The site on this Clostridium endoflagellar protein posed a mixed chemical problem. Its strands and loops set nonpolar side chains beside lysines and glutamates, so a binder had to cover greasy patches, accommodate charges of both signs and satisfy exposed backbone hydrogen-bonding groups. The binder was a 120-residue nanobody, and a script chose its substitutions. All structures and binding outcomes here were computed, with no affinity measurements behind them.

Target sequence: MIQLTGMNRESFTLNAEHIEKIEQVPESLITLVNGKKYIVIETPDEIIKRVKKYKSDIITLGIQGEFRK

Starting nanobody: QVQLQESGGGLVQAGGSLRLSCAASGSTFNVAVYGWYRQAPGKEREFVAGINRRGRTKYADSVKGRFTISRDNDTVYLQMNSLKPEDTAVYYCAALVYDPYDPGGVYEYWGQGTQVTVSS

This is the structural model for those sequences.
Amino acid sequence: MIQLTGMNRESFTLNAEHIEKIEQVPESLITLVNGKKYIVIETPDEIIKRVKKYKSDIITLGIQGEFRK
Amino acid sequence: QVQLQESGGGLVQAGGSLRLSCAASGSTFNVAVYGWYRQAPGKEREFVAGINRRGRTKYADSVKGRFTISRDNDTVYLQMNSLKPEDTAVYYCAALVYDPYDPGGVYEYWGQGTQVTVSS
Repeated sequence: MIQLTGMNRESFTLNAEHIEKIEQVPESLITLVNGKKYIVIETPDEIIKRVKKYKSDIITLGIQGEFRK
Repeated sequence: QVQLQESGGGLVQAGGSLRLSCAASGSTFNVAVYGWYRQAPGKEREFVAGINRRGRTKYADSVKGRFTISRDNDTVYLQMNSLKPEDTAVYYCAALVYDPYDPGGVYEYWGQGTQVTVSS
């Protein structure tokens, strides 16, 4: 899950693994694999950065869980 | 609910100009973005231009400098100058409207399209 901000400045979370497409129209527009669309204030580069951070955190937690056995 | 009706398409010589209009009606208060898309035969629909509520615009690289999107309340225009045969397509007006039940979510609404044909 990544946290994003709607145009009303309201925060919400989105499943990063379901993102199909990110466009600028001029708003940042996210299309999910199920066809739902979201407009956010974050730029496409900022969204991509958060997706990378999310994936990095998942990998780190998996490694930590393995060492805690 | 938003209804969109395009007009202004037609046949024009290369190098010519056309101005498309899109009249929006219904619950237009919640429209976040108006846009123009186009679809040529055998191709996928592609983004042409978009305009937000504050008047900020975005253009596809293929039309930048030749096309201008503008709005006057709920009427959206696409001024197309220096037209080329490759601009031949059906042009669609679109609206992205906020979903009141899903934060950040939008619905997309489409017009029926208007044909633009550019002859060489």

Numbering runs sequentially along each chain, not by an antibody scheme. At the start, the nanobody's Val33 (CDR1), Phe47 (framework), Asn52 and Lys58 (CDR2) gathered around the target's Val25–Pro26–Glu27 loop. In CDR3, Gly104 and Val106 made backbone hydrogen bonds to the target's Ile39 and Lys37, while Asp102 formed a salt bridge with its Lys36 and a hydrogen bond with its Tyr38. Each step was built on and compared with the parent, the best design up to then.

The first step put asparagine in place of the nanobody's Arg56, a CDR2 residue that only grazed the target's Pro26. Predicted binding was essentially unchanged, and the parent was kept. Asn56 made the same glancing contact, which suggested that the arginine's length and charge contributed little.

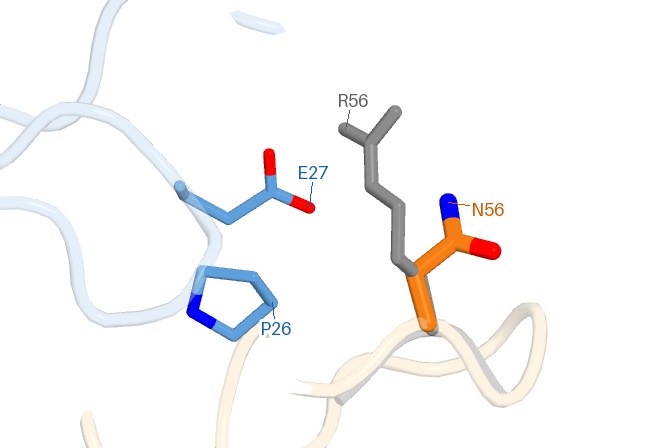
Asparagine in place of Arg56 near the target's Pro26 and Glu27, with the old side chain gray, the new one orange and target residues blue. Dashes in these pictures mark polar contacts in a single prediction; some don't hold up in repeat predictions, and the text doesn't count them.

The second step combined leucine in place of Arg56 with three CDR3 substitutions: proline in place of Leu96, aspartate in place of Tyr98 and arginine in place of Glu108. Leu96 had rested on the target's Leu29 and Ile39, Tyr98 on Met7, and Glu108 on Lys37. Predicted binding was far weaker, and the variant was dropped. It could not be placed reliably on the target. Proline may have distorted CDR3, and the new charges may have suited Met7 and Lys37 poorly, but these effects could not be separated.

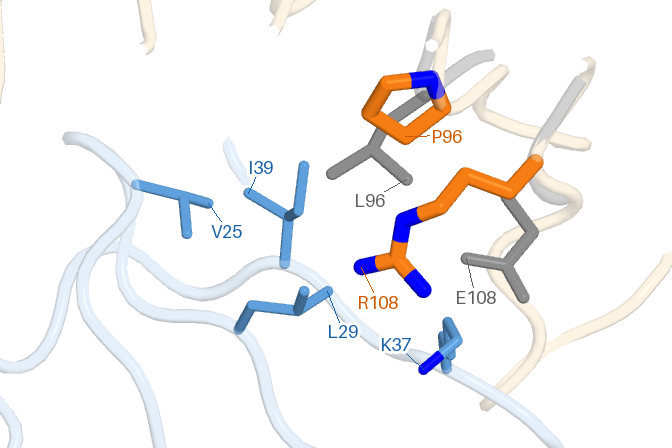
Arginine in place of Glu108 and proline in place of Leu96, laid onto the parent's pose beside the target's Val25, Leu29, Lys37 and Ile39.

The third step tried glutamine in place of Glu108, which lay against the target's Lys37. This gave stronger predicted binding and became the parent. Gln108 lay against the same lysine, so the contacts did not explain the gain. The glutamate had shown no salt bridge there, and a neutral amide may have been cheaper to shield from water.

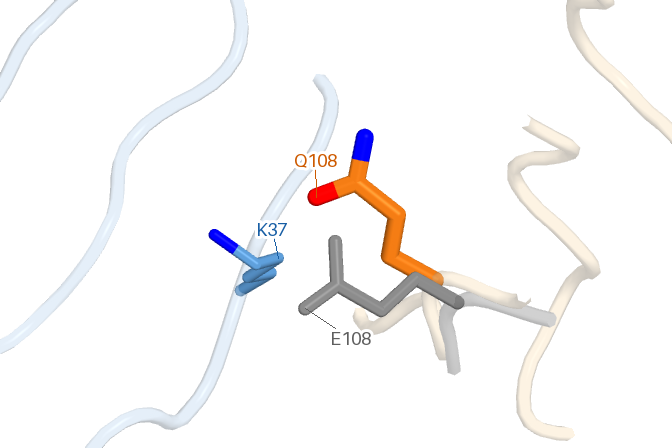
Glutamine in place of Glu108 beside the target's Lys37.

The fourth step introduced serine in place of Arg56, at the fringe of the target's Pro26. Predicted binding held level, and the parent stayed. Ser56 still brushed the proline, and the nanobody's Val33 picked up contact with the target's Val25. Once more, the long side chain seemed dispensable.

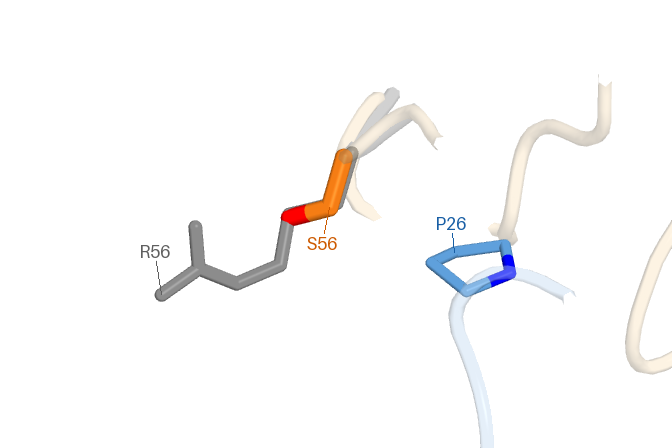
Serine in place of Arg56 near the target's Pro26.

In the fifth step, valine went in place of Ile51, a CDR2 residue in marginal contact with the target's Val25 and Pro26. There was no appreciable change in predicted binding, and valine was not adopted. It kept the same faint contacts, so the carbon removed had probably done little at the interface.

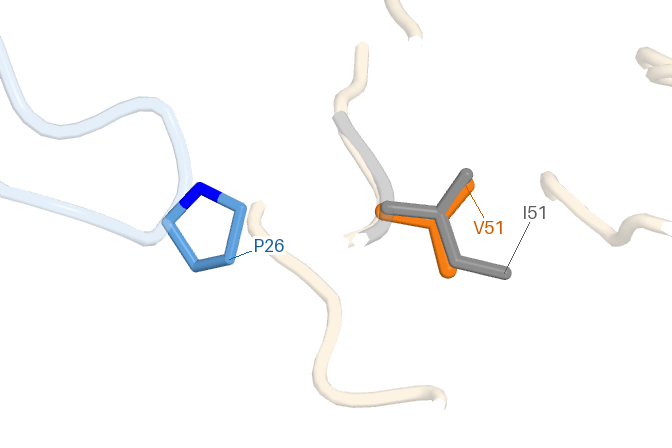
Valine in place of Ile51 near the target's Pro26.

The sixth step tested leucine in place of Arg56 alone, again at the edge of the target's Pro26. Predicted binding matched that of the parent, which was retained. Leu56 settled more fully onto the proline ring, a natural nonpolar pairing that brought no evident benefit. This leucine was therefore an unlikely cause of the second step's loss.

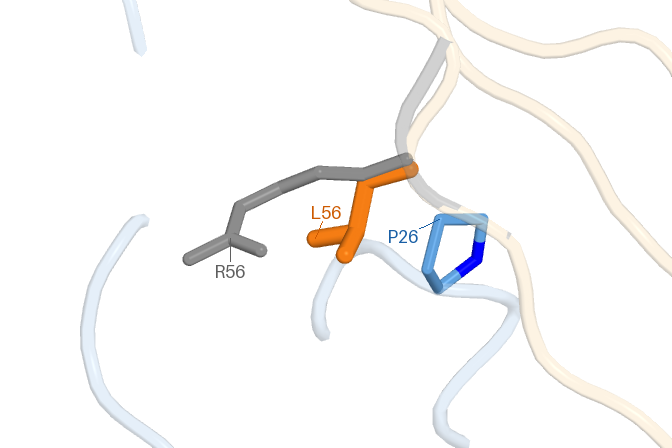
Leucine in place of Arg56 beside the target's Pro26.

The seventh step placed alanine in place of Gly50, a CDR2 residue that just reached the target's Val25 and Pro26. Predicted binding weakened, so glycine stayed. The new methyl group pressed on Val25, but the nanobody's Asn52 lost its packing against Glu27, and its Lys58 lost Val25. The glycine probably left room for the target loop to sit close, and even a methyl group displaced it.

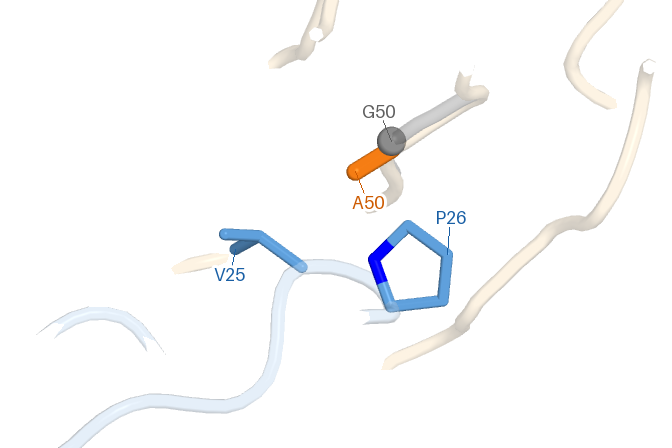
Alanine in place of Gly50 beside the target's Val25 and Pro26.

The eighth step used valine in place of Asp99, a CDR3 residue that in this parent formed a salt bridge with the target's Lys36. The variant was about equal in predicted binding and was set aside. Val99 had no lasting target contact, while the nanobody's Pro103 came to rest on the target's Phe12. Either the salt bridge was worth little, as is common for ion pairs exposed to water, or the new packing offset its loss.

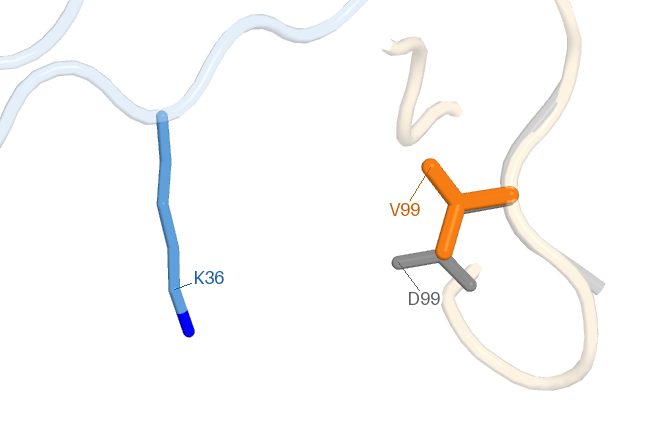
Valine in place of Asp99 near the target's Lys36.

The ninth step tried arginine in place of Lys58, which lay along the target's Gln24, Val25 and Pro26. Predicted binding hardly moved, and lysine was kept. Arg58 hydrogen-bonded to Gln24 and packed against Gln24 and Pro26 but left Val25, which the nanobody's Val33 now touched. The exchange of contacts appeared to be an even one.

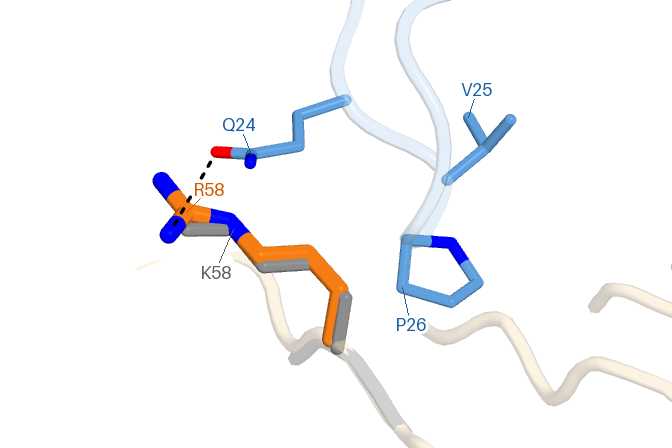
Arginine in place of Lys58 beside the target's Gln24, Val25 and Pro26.

The tenth step combined asparagine in place of Ile51, serine in place of Thr57, tyrosine in place of Leu96 and histidine in place of Asp99. The first two positions skimmed the target's Pro26 loop, Leu96 sat on Leu29 and Ile39, and Asp99 paired with Lys36. The result was weaker predicted binding, and none was carried forward. Asn51 and Ser57 remained peripheral, Tyr96 kept the leucine's partners, and His99 lost the salt bridge. Gains elsewhere, including a hydrogen bond from the nanobody's Lys58 to the target's Gln24, did not compensate. Since the eighth step had tolerated losing that bridge, a polar residue at the usually buried position 51 or extra bulk at 96 seemed likelier causes, though neither was isolated.

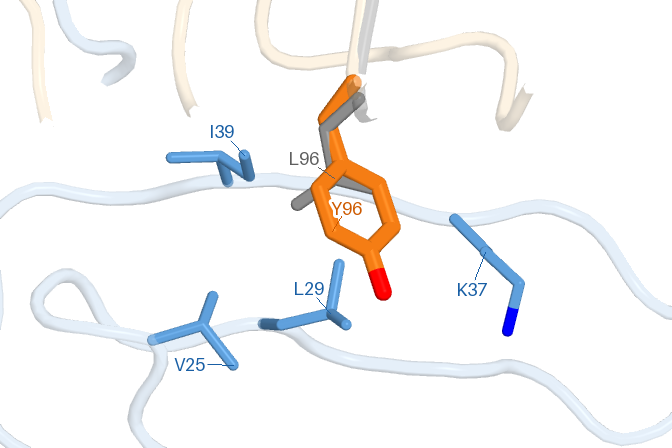
Tyrosine in place of Leu96 among the target's Val25, Leu29, Lys37 and Ile39.

The eleventh step brought tyrosine in place of Gly50, proline in place of Asn52, valine in place of Tyr98 and phenylalanine in place of Gly104. Gly50 had bordered the target's Val25 and Pro26, Asn52 had hydrogen-bonded to Glu27, Tyr98 had lain on Met7, and Gly104 had paired with the backbone of Ile39. Predicted binding fell sharply, and the parent remained. No dependable bound structure emerged. Rings replacing both glycines could have crowded the interface, in keeping with the alanine result at 50, and proline could not supply the asparagine's hydrogen bond. Individual contributions were unresolved.

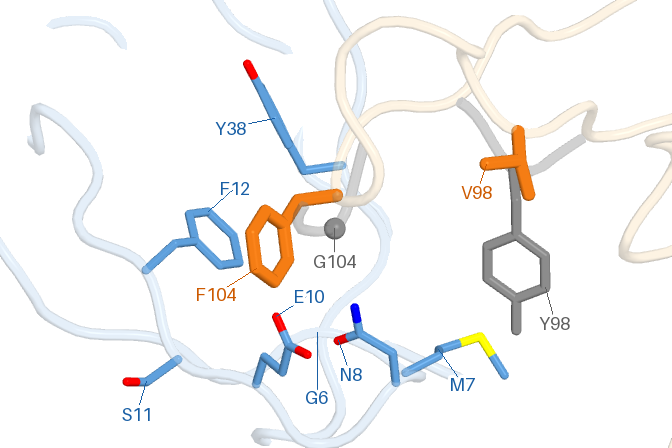
Phenylalanine in place of Gly104 and valine in place of Tyr98, with the target's Gly6, Met7, Asn8, Glu10, Ser11, Phe12 and Tyr38.

The twelfth step set arginine in place of Pro103, a CDR3 residue lightly touching the target's Glu10, Phe12 and Tyr38. Predicted binding stayed about where it was, and proline was retained. Arg103 packed against Glu10 and Phe12, formed a salt bridge with Glu10 and hydrogen-bonded to the backbone of Ser11. The cost of ordering and dehydrating a flexible, charged side chain may have canceled these additions.

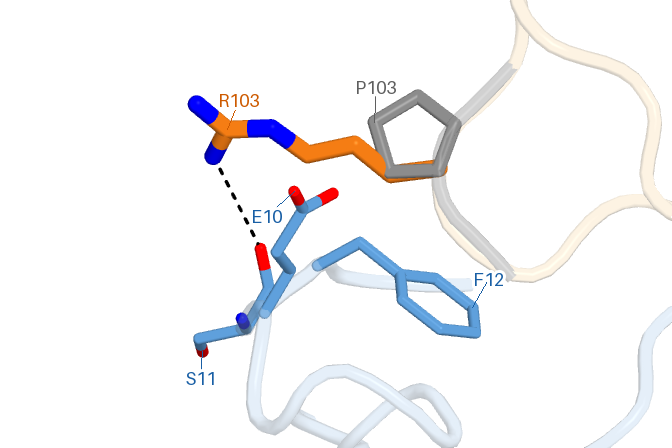
Arginine in place of Pro103 beside the target's Glu10, Ser11 and Phe12.

The thirteenth step put glycine in place of Arg56, removing the side chain that skirted the target's Pro26. This made no real difference to predicted binding, and the parent stood. Gly56 still lay just within reach of the proline, and the nanobody's Val33 gained the target's Val25. Position 56 apparently needed no side chain at all.

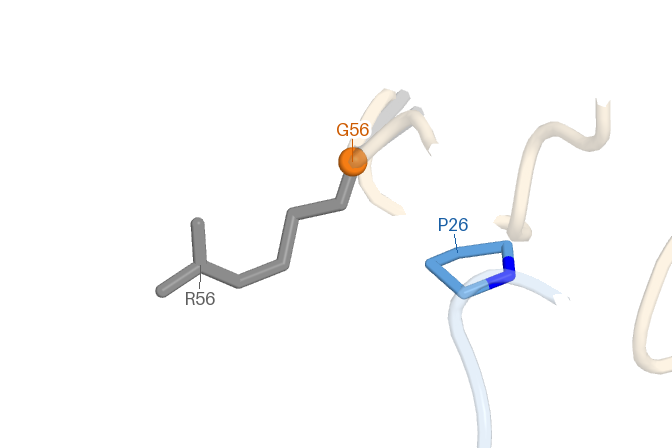
Glycine in place of Arg56 near the target's Pro26.

The fourteenth step introduced arginine in place of Gly105, a CDR3 residue in slight contact with the target's Lys37 and Tyr38. Predicted binding was stronger, and this variant became the parent. Arg105 packed against Lys36 and Tyr38, while the nanobody's Asp102 lost its hydrogen bond and packing with Tyr38. Covering the tyrosine ring and the lysine's hydrocarbon stem probably outweighed both that loss and the proximity of Lys36's like charge.

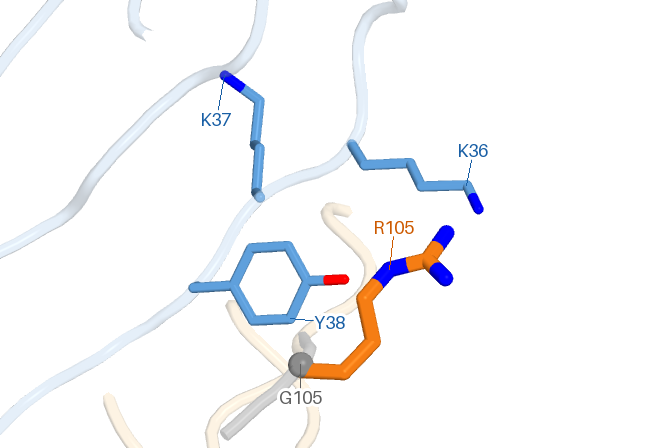
Arginine in place of Gly105 beside the target's Lys36, Lys37 and Tyr38.

The fifteenth step combined serine in place of each of Phe29 and Asn30, leucine in place of Tyr98 and glutamate in place of Asp102. The two CDR1 residues had no persistent target contact, Tyr98 now hydrogen-bonded to the target's Asn8, and Asp102 scarcely reached Tyr38. Predicted binding strengthened, and all four passed into the new parent. The serines stayed clear of the target, Leu98 packed on Met7, and Glu102 restored the hydrogen bond and packing with Tyr38. The nanobody's Val33 shifted from Glu27 to Val25, and its Leu96 lost Ile39. Glutamate's longer reach and leucine's nonpolar match to methionine were plausible contributors, but neither was tested alone.

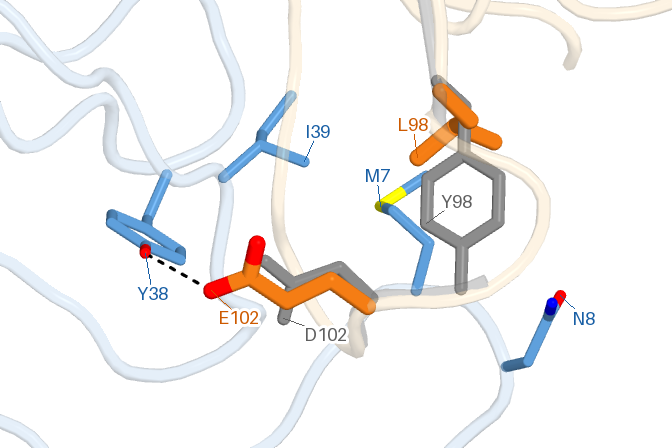
Leucine in place of Tyr98 and glutamate in place of Asp102, with the target's Met7, Asn8, Tyr38 and Ile39.

The sixteenth step tried lysine in place of Arg56, which by now packed against the target's Pro26. Predicted binding was much the same, so arginine stayed. Lys56 made the same contact, consistent with this position's earlier indifference to size and charge.

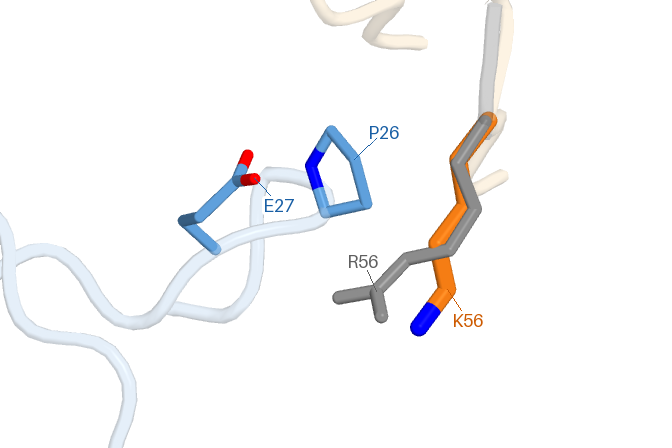
Lysine in place of Arg56 near the target's Pro26 and Glu27.

The seventeenth step combined leucine in place of Asn52, tyrosine in place of Thr57, leucine in place of Lys58 and tyrosine in place of Val106. Asn52 had hydrogen-bonded to the target's Glu27, Thr57 had grazed Pro26, and Lys58 had run along Gln24 to Pro26. Val106 had paired with the backbone of Lys37 and packed against Lys37, Tyr38 and Ile39. Far weaker predicted binding followed, and the variant was discarded. Its position on the target was uncertain. Removing polar groups from CDR2 while enlarging a closely fitted CDR3 residue may have disturbed both contact regions, although no single substitution could be blamed.

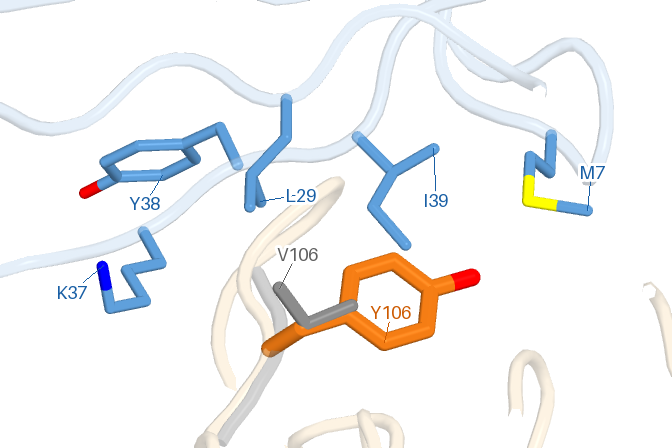
Tyrosine in place of Val106 among the target's Met7, Leu29, Lys37, Tyr38 and Ile39.

The best design overall came from the fifteenth step. It carried Ser29, Ser30, Leu98, Glu102, Arg105 and Gln108, had a confidently modelled interface, and was predicted to bind far more strongly than the starting nanobody.

Final nanobody: QVQLQESGGGLVQAGGSLRLSCAASGSTSSVAVYGWYRQAPGKEREFVAGINRRGRTKYADSVKGRFTISRDNDTVYLQMNSLKPEDTAVYYCAALVLDPYEPGRVYQYWGQGTQVTVSS

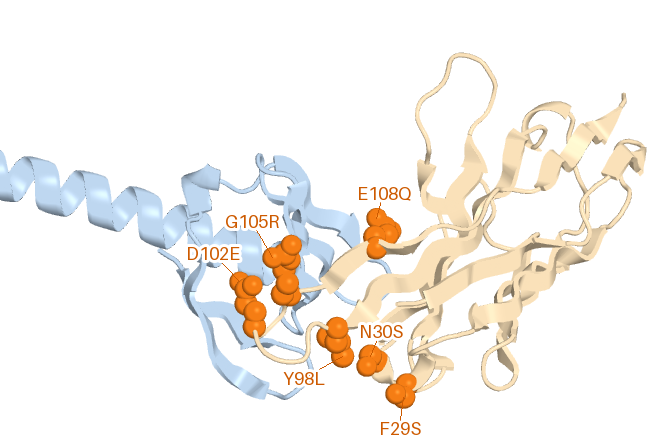
The final complex, with the target pale blue, the nanobody pale orange and side chains that differ from the start shown as orange spheres.

For this target, the predictions favored a CDR3 that paired with the Lys37–Ile39 strand through the backbone of Gly104 and Val106. Around that pairing, they favored a long arginine at 105 across the target's Lys36 and Tyr38, and neutral glutamine over glutamate at 108 beside Lys37. Glutamate at 102 reaching Tyr38 and leucine at 98 on Met7 were favored as part of a group, while Leu96 covered the target's Leu29. At the target's Val25–Glu27 loop, the preferred arrangement kept glycine at 50, a hydrogen-bonding Asn52, a long Lys58 or Arg58, and nonpolar Val33 and Phe47, although those last two were never varied.

The predictions offered little reward for changing position 56 or for pursuing salt bridges from 99 and 103. They argued against even a small side chain at 50. Less specifically, because these came only in combinations, they disfavored designs with proline at 52 or 96, loss of the Asn52 amide, or aromatic bulk at 96, 104 or 106.